The target was an MBL fold metallo-hydrolase from a Verrucomicrobiota bacterium.

Target sequence: MKIKALKRVVERRPFRPFTVRLTNGARYRFQEPRDVGAPRDCHTLVYFGPTELVLIDPENIVEILPRANR

Starting nanobody, numbered sequentially: QVQLVESGGALVQPGGSLRLSCAASGFTFSGYVDSWYRQAPGKEREWVAAIKDDGSLTSYEDSVKGRFTISRDDARNTVYLQMNSLKPEDTAVYYCARLVRGYDGWLDYWGQGTQVTVSS

All structures and outcomes below were predicted by a structural model and, though plausible, remain untested.

## Trial 1

Making p.Leu99Trp and p.Asp104Gln in the binder's CDR3 loop gave a poorer predicted binder than the starting baseline. Leu99 had rested against target Gly37, Ala38, Pro39 and Val46, while Asp104 had formed a salt bridge with target Arg13. The variant could not be placed reliably, perhaps because tryptophan was too bulky or the charge pair was lost.

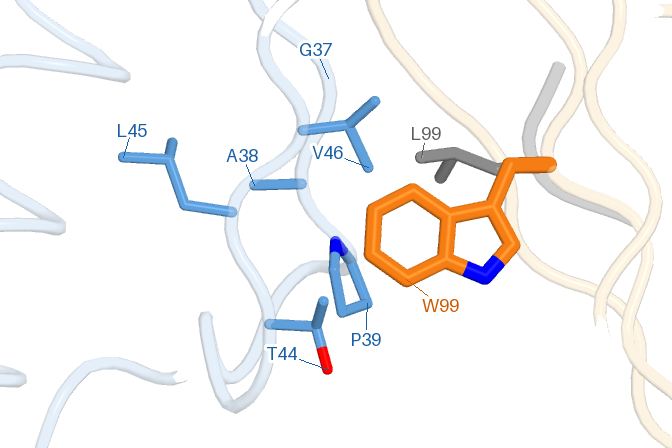
The p.Leu99Trp change near target Gly37, Ala38, Pro39 and Val46, with the old side chain gray, the new one orange and target residues blue. These views use one predicted model apiece and draw its polar contacts as dashes; the text counts only contacts that most of the models share.

## Trial 2

The CDR3 changes p.Arg101Trp and p.Asp104Trp produced a poorer predicted binder. Arg101 had hydrogen-bonded to the target backbone at Pro33 and Arg34. No dependable arrangement emerged, and two large aromatics may have been poor substitutes for those bonds and the Asp104 salt bridge.

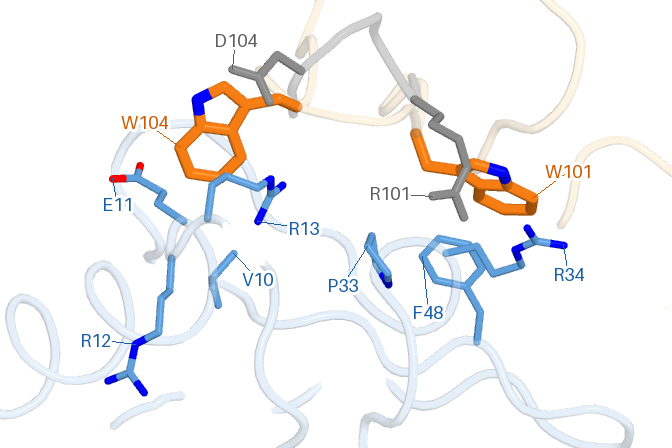
The changes p.Arg101Trp and p.Asp104Trp beside target Arg13, Pro33 and Arg34.

## Trial 3

With p.Trp106Tyr and p.Asp108Leu in CDR3, the nanobody was a poorer predicted binder. Trp106 had lain against target Val36, Gly37 and Phe48, hydrogen-bonding to the Val36 backbone. Asp108 had held target Arg40 through hydrogen bonds and a salt bridge. The new placement was uncertain, but tyrosine offered less surface and leucine no charge.

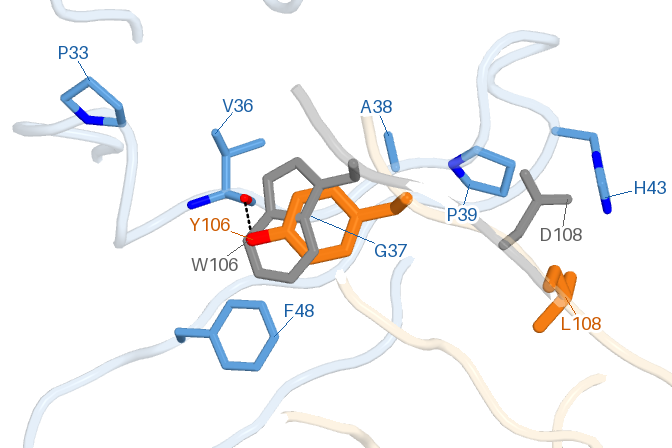
The changes p.Trp106Tyr and p.Asp108Leu among target Val36, Pro39, His43 and Phe48.

## Trial 4

Combining p.Leu57Gln in CDR2 with p.Leu99Phe in CDR3 yielded a poorer predicted binder. Leu57 had packed along target Thr51, Glu52 and Leu53. The variant's contacts were unresolved, although a second setback involving an aromatic at binder position 99 hinted at limited room there.

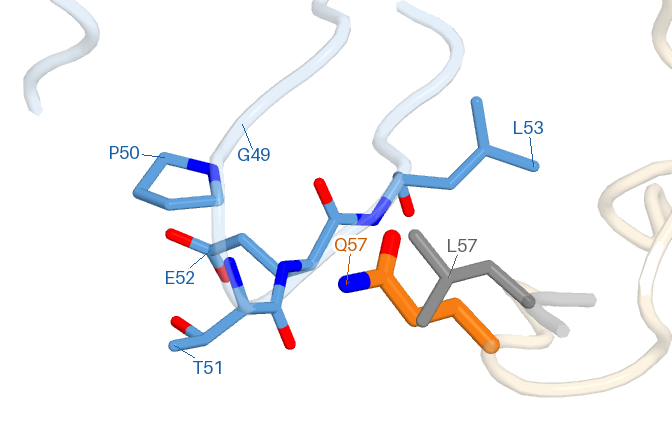
The p.Leu57Gln change alongside target Gly49 to Leu53.

## Trial 5

Together, p.Gly31Phe in CDR1, p.Lys52Arg in CDR2 and p.Asp108Thr in CDR3 made a better predicted binder, which became the baseline. Where glycine had made no lasting contact, Phe31 met target Phe48, a pairing suited to burying nonpolar surface. Arg52, like the lysine, only grazed the target. Thr108 exchanged contacts with target Pro39 and Arg40 for packing and a hydrogen bond with His43.

Elsewhere, binder Asp104 paired with target Arg40 and binder Trp106 reached target Ala38. Binder Tyr37 lost its hydrogen bond to target Thr44, and binder Leu99 left target Gly37 and Ala38. No single change could be credited.

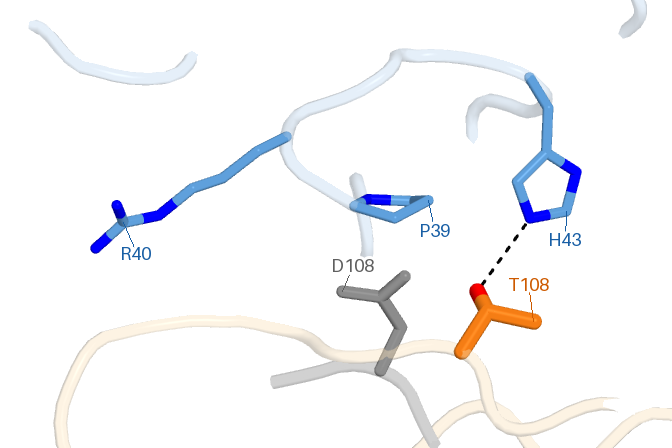
The p.Asp108Thr change beside target Pro39, Arg40 and His43.

## Trial 6

Introducing p.Ser59Asp in CDR2 and p.Leu99Arg in CDR3 gave a far poorer predicted binder. Ser59 had hydrogen-bonded to the backbone of target Leu53, and Leu99 had covered target Pro39 and Val46. No convincing complex formed, possibly because charges are costly to bury beside such nonpolar residues.

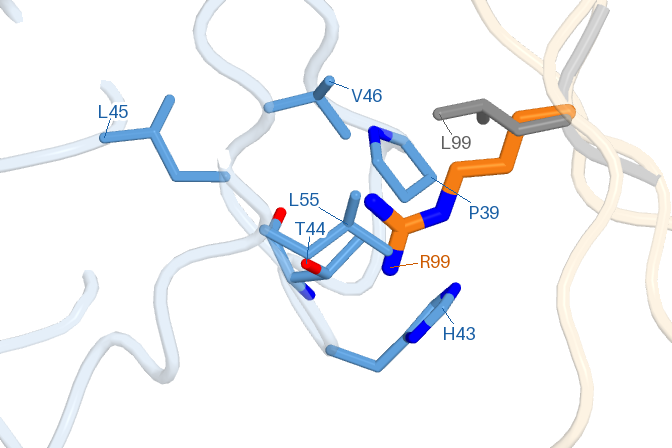
The p.Leu99Arg change, overlaid on the earlier design's pose, near target Pro39 and Val46.

## Trial 7

The variant carrying p.Phe31Asp and p.Thr108Asp was a poorer predicted binder. Asp31 lost the packing against target Phe48. Asp108 left target His43 and regained Pro39 and Arg40, while binder Asp104 lost its bridge to Arg40 and binder Trp110 its contact with His43. Restoring the original salt bridge apparently did not offset these losses.

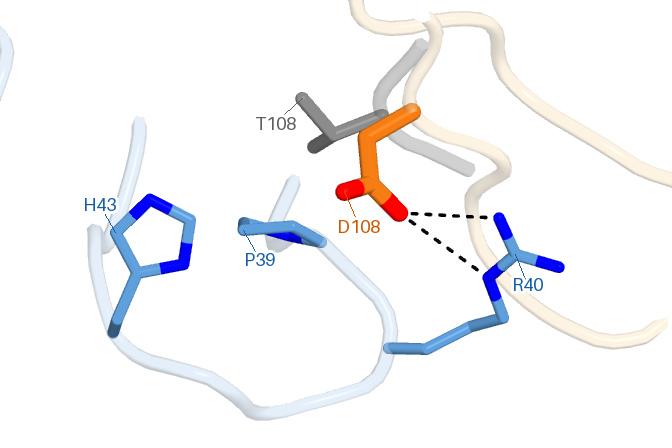
The p.Thr108Asp change with target Pro39, Arg40 and His43.

## Trial 8

Pairing p.Tyr32His in CDR1 with p.Leu107Tyr in CDR3 produced a better predicted binder, and both were carried forward. Neither residue at position 32 touched the target consistently, and Tyr107 merely brushed target Arg40, where leucine had made no stable contact. The contacts did not explain the gain.

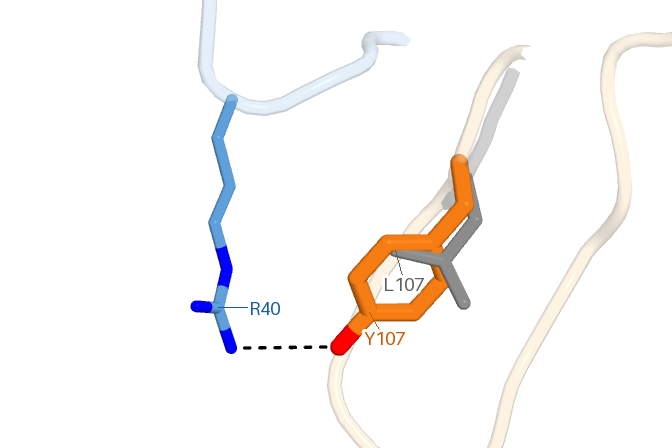
The p.Leu107Tyr change near target Arg40.

## Trial 9

In CDR2, p.Leu57Phe and p.Ser59Phe resulted in a much poorer predicted binder. Both original residues had met target Leu53, through packing and a backbone hydrogen bond respectively. The variant had no reliable placement. Two rigid rings may have crowded this strand, and phenylalanine lacked serine's hydroxyl.

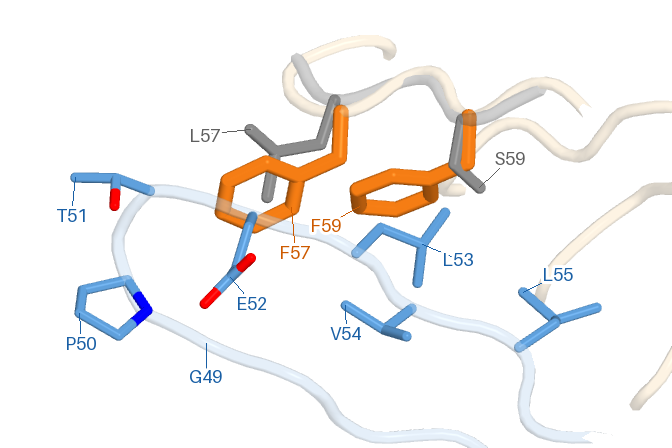
The changes p.Leu57Phe and p.Ser59Phe, overlaid on the earlier design's pose, along target Gly49 to Leu55.

## Trial 10

With p.Phe29Asp in CDR1 and p.Asp53Ser in CDR2, the design was a better predicted binder and replaced the baseline. Neither binder position engaged the target steadily before or after, so any effect was presumably indirect, perhaps through loop shape.

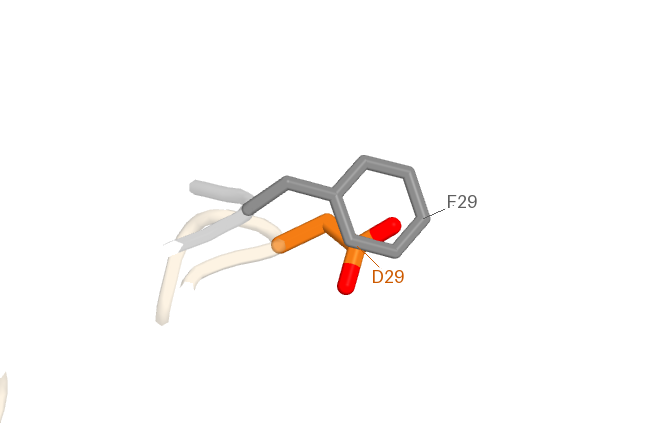
The p.Phe29Asp change, with no target residue close enough to draw.

## Trial 11

Adding p.Ser30Asp in CDR1 and p.Leu57Gln left a comparable predicted binder, so the baseline stood. Position 30 stayed out of steady contact. Gln57 lost target Thr51 but still packed against Glu52 and Leu53, and hydrogen-bonded to the Gly49 backbone. Target Leu53 also gained packing from binder Arg52 while losing it from Val33.

These exchanges may have balanced out. The apparent tolerance of glutamine cast suspicion on p.Leu99Phe in trial 4, although that baseline differed.

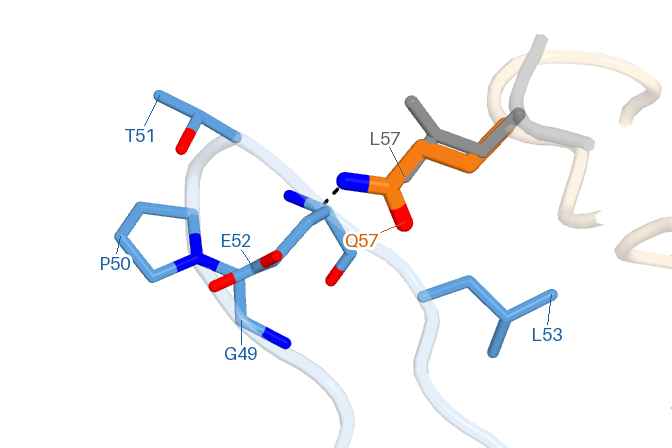
The p.Leu57Gln change beside target Gly49, Thr51, Glu52 and Leu53.

## Trial 12

The changes p.Phe31Asp and p.Arg52Tyr led to a poorer predicted binder. Asp31 again gave up target Phe48, while Tyr52 packed against that ring, replacing arginine's faint contacts with target Gly49 and Leu53. An aromatic at binder position 52 seemingly could not stand in for Phe31, though losing arginine may also have mattered.

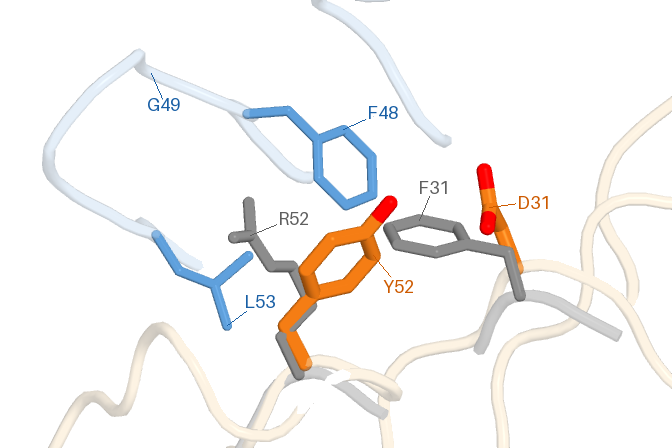
The changes p.Arg52Tyr and p.Phe31Asp around target Phe48, Gly49 and Leu53.

## Trial 13

After p.Ser30Asp in CDR1 and p.Tyr103Ser in CDR3, the nanobody was about as good a predicted binder as the baseline, and neither change was kept. Consistent with this, neither position had a persistent target contact in either form.

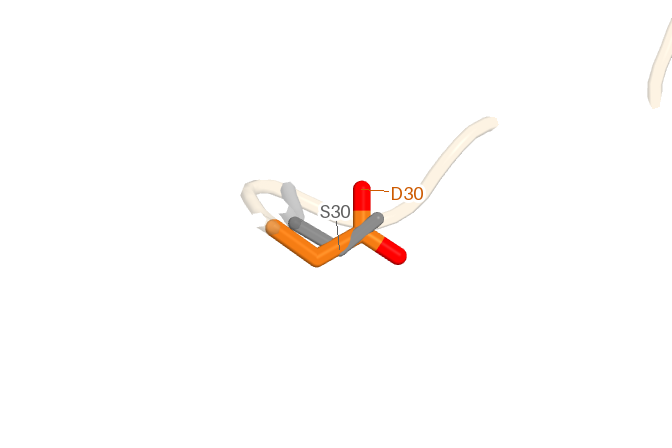
The p.Ser30Asp change, with no target residue near enough to show.

## Trial 14

Making p.Trp106Gln and p.Thr108Ala gave a far poorer predicted binder. Trp106 had covered target Gly37, Ala38 and Phe48, and Thr108 had hydrogen-bonded to target His43. The model found no trustworthy arrangement, plausibly because a broad ring and a hydroxyl were removed together.

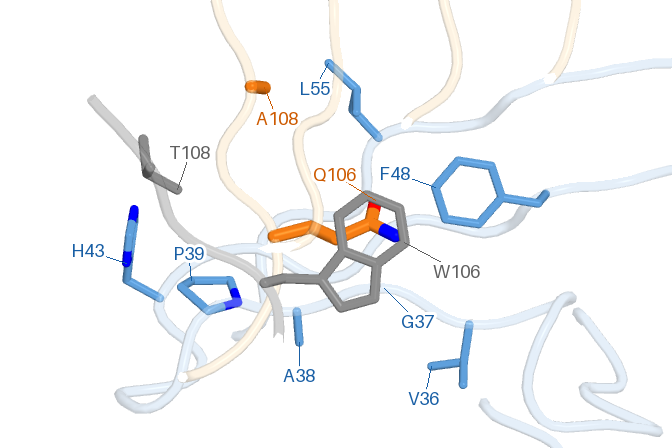
The changes p.Trp106Gln and p.Thr108Ala near target Gly37, Ala38, His43 and Phe48.

## Trial 15

The combination of p.Phe31Ile, p.Ala50Ser and p.Ser59Gly was a much poorer predicted binder. Ile31, although hydrophobic, did not hold target Phe48. In CDR2, Ser50 met target Leu53 where alanine had met Leu55, and Gly59 only skimmed Leu53, without the hydrogen bond.

The interface also shifted. Binder Tyr37 and Trp47 gained target Leu55 and Val54 respectively, but binder Leu99 lost target Val46, and binder Glu44 approached target Asp57, a potentially repulsive pairing.

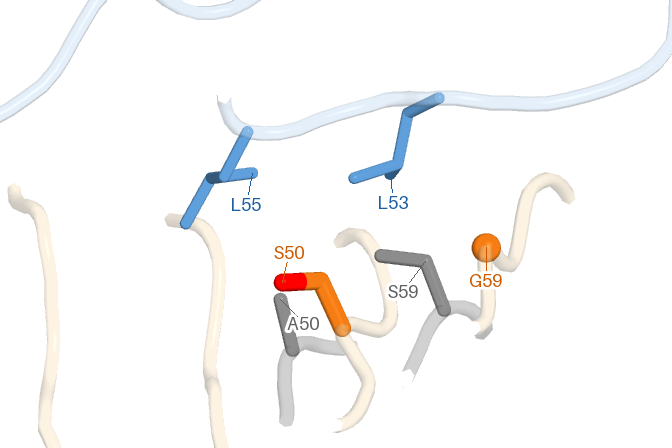
The changes p.Ala50Ser and p.Ser59Gly beside target Leu53 and Leu55.

## Trial 16

Bringing in p.Phe31Glu, p.Trp106Arg and p.Thr108Leu produced a far poorer predicted binder. Both aromatics that had met target Phe48 became charged residues, and leucine could not supply threonine's side-chain hydrogen bonding near target His43. Any of these might explain why the variant could not be positioned with confidence.

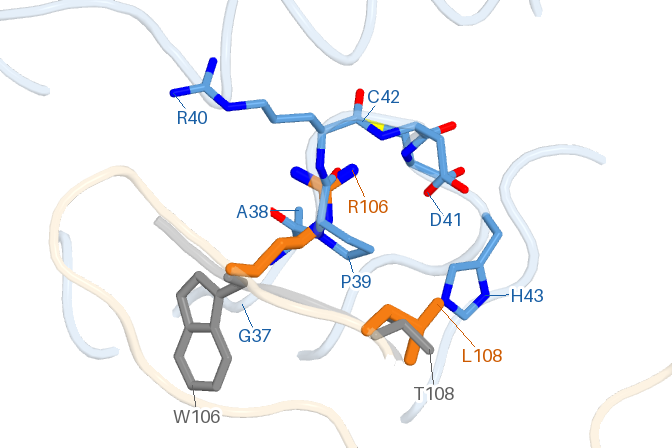
The changes p.Trp106Arg and p.Thr108Leu, overlaid on the earlier design's pose, along target Gly37 to His43.

## What the predictions favored

The best design came from trial 10 and carried p.Phe29Asp, p.Gly31Phe, p.Tyr32His, p.Lys52Arg, p.Asp53Ser, p.Leu107Tyr and p.Asp108Thr. It was a far better predicted binder than the start, with an interface modelled at moderate confidence.

Final sequence: QVQLVESGGALVQPGGSLRLSCAASGFTDSFHVDSWYRQAPGKEREWVAAIRSDGSLTSYEDSVKGRFTISRDDARNTVYLQMNSLKPEDTAVYYCARLVRGYDGWYTYWGQGTQVTVSS

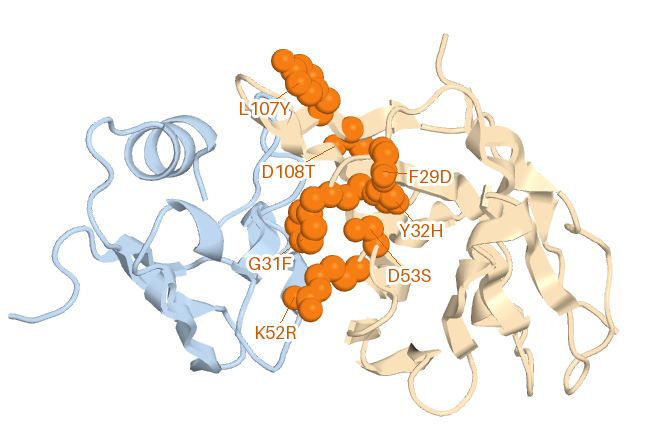
The final complex, with the target pale blue, the binder pale orange and side chains differing from the start as orange spheres.

The predictions favored nonpolar cover for the target's strands and adjoining loop. Binder Phe31, Val33 and Trp106 gathered around target Phe48, binder Trp47 and Ala50 met target Leu55, and binder Leu99 lay against target Pro39 and Val46. Leucine, or apparently glutamine, suited binder position 57 beside target Leu53. Small hydroxyl-bearing residues supplied hydrogen bonds: Ser59 to the target Leu53 backbone, and Thr108 to target His43, which binder Trp110 also touched.

Because changes always came in groups, the cautions were inferences. The predictions favored keeping phenylalanine at binder position 31 and tryptophan at 106, and avoiding aromatic or positively charged residues at 99 and replacements that removed the hydroxyl at 59 or 108.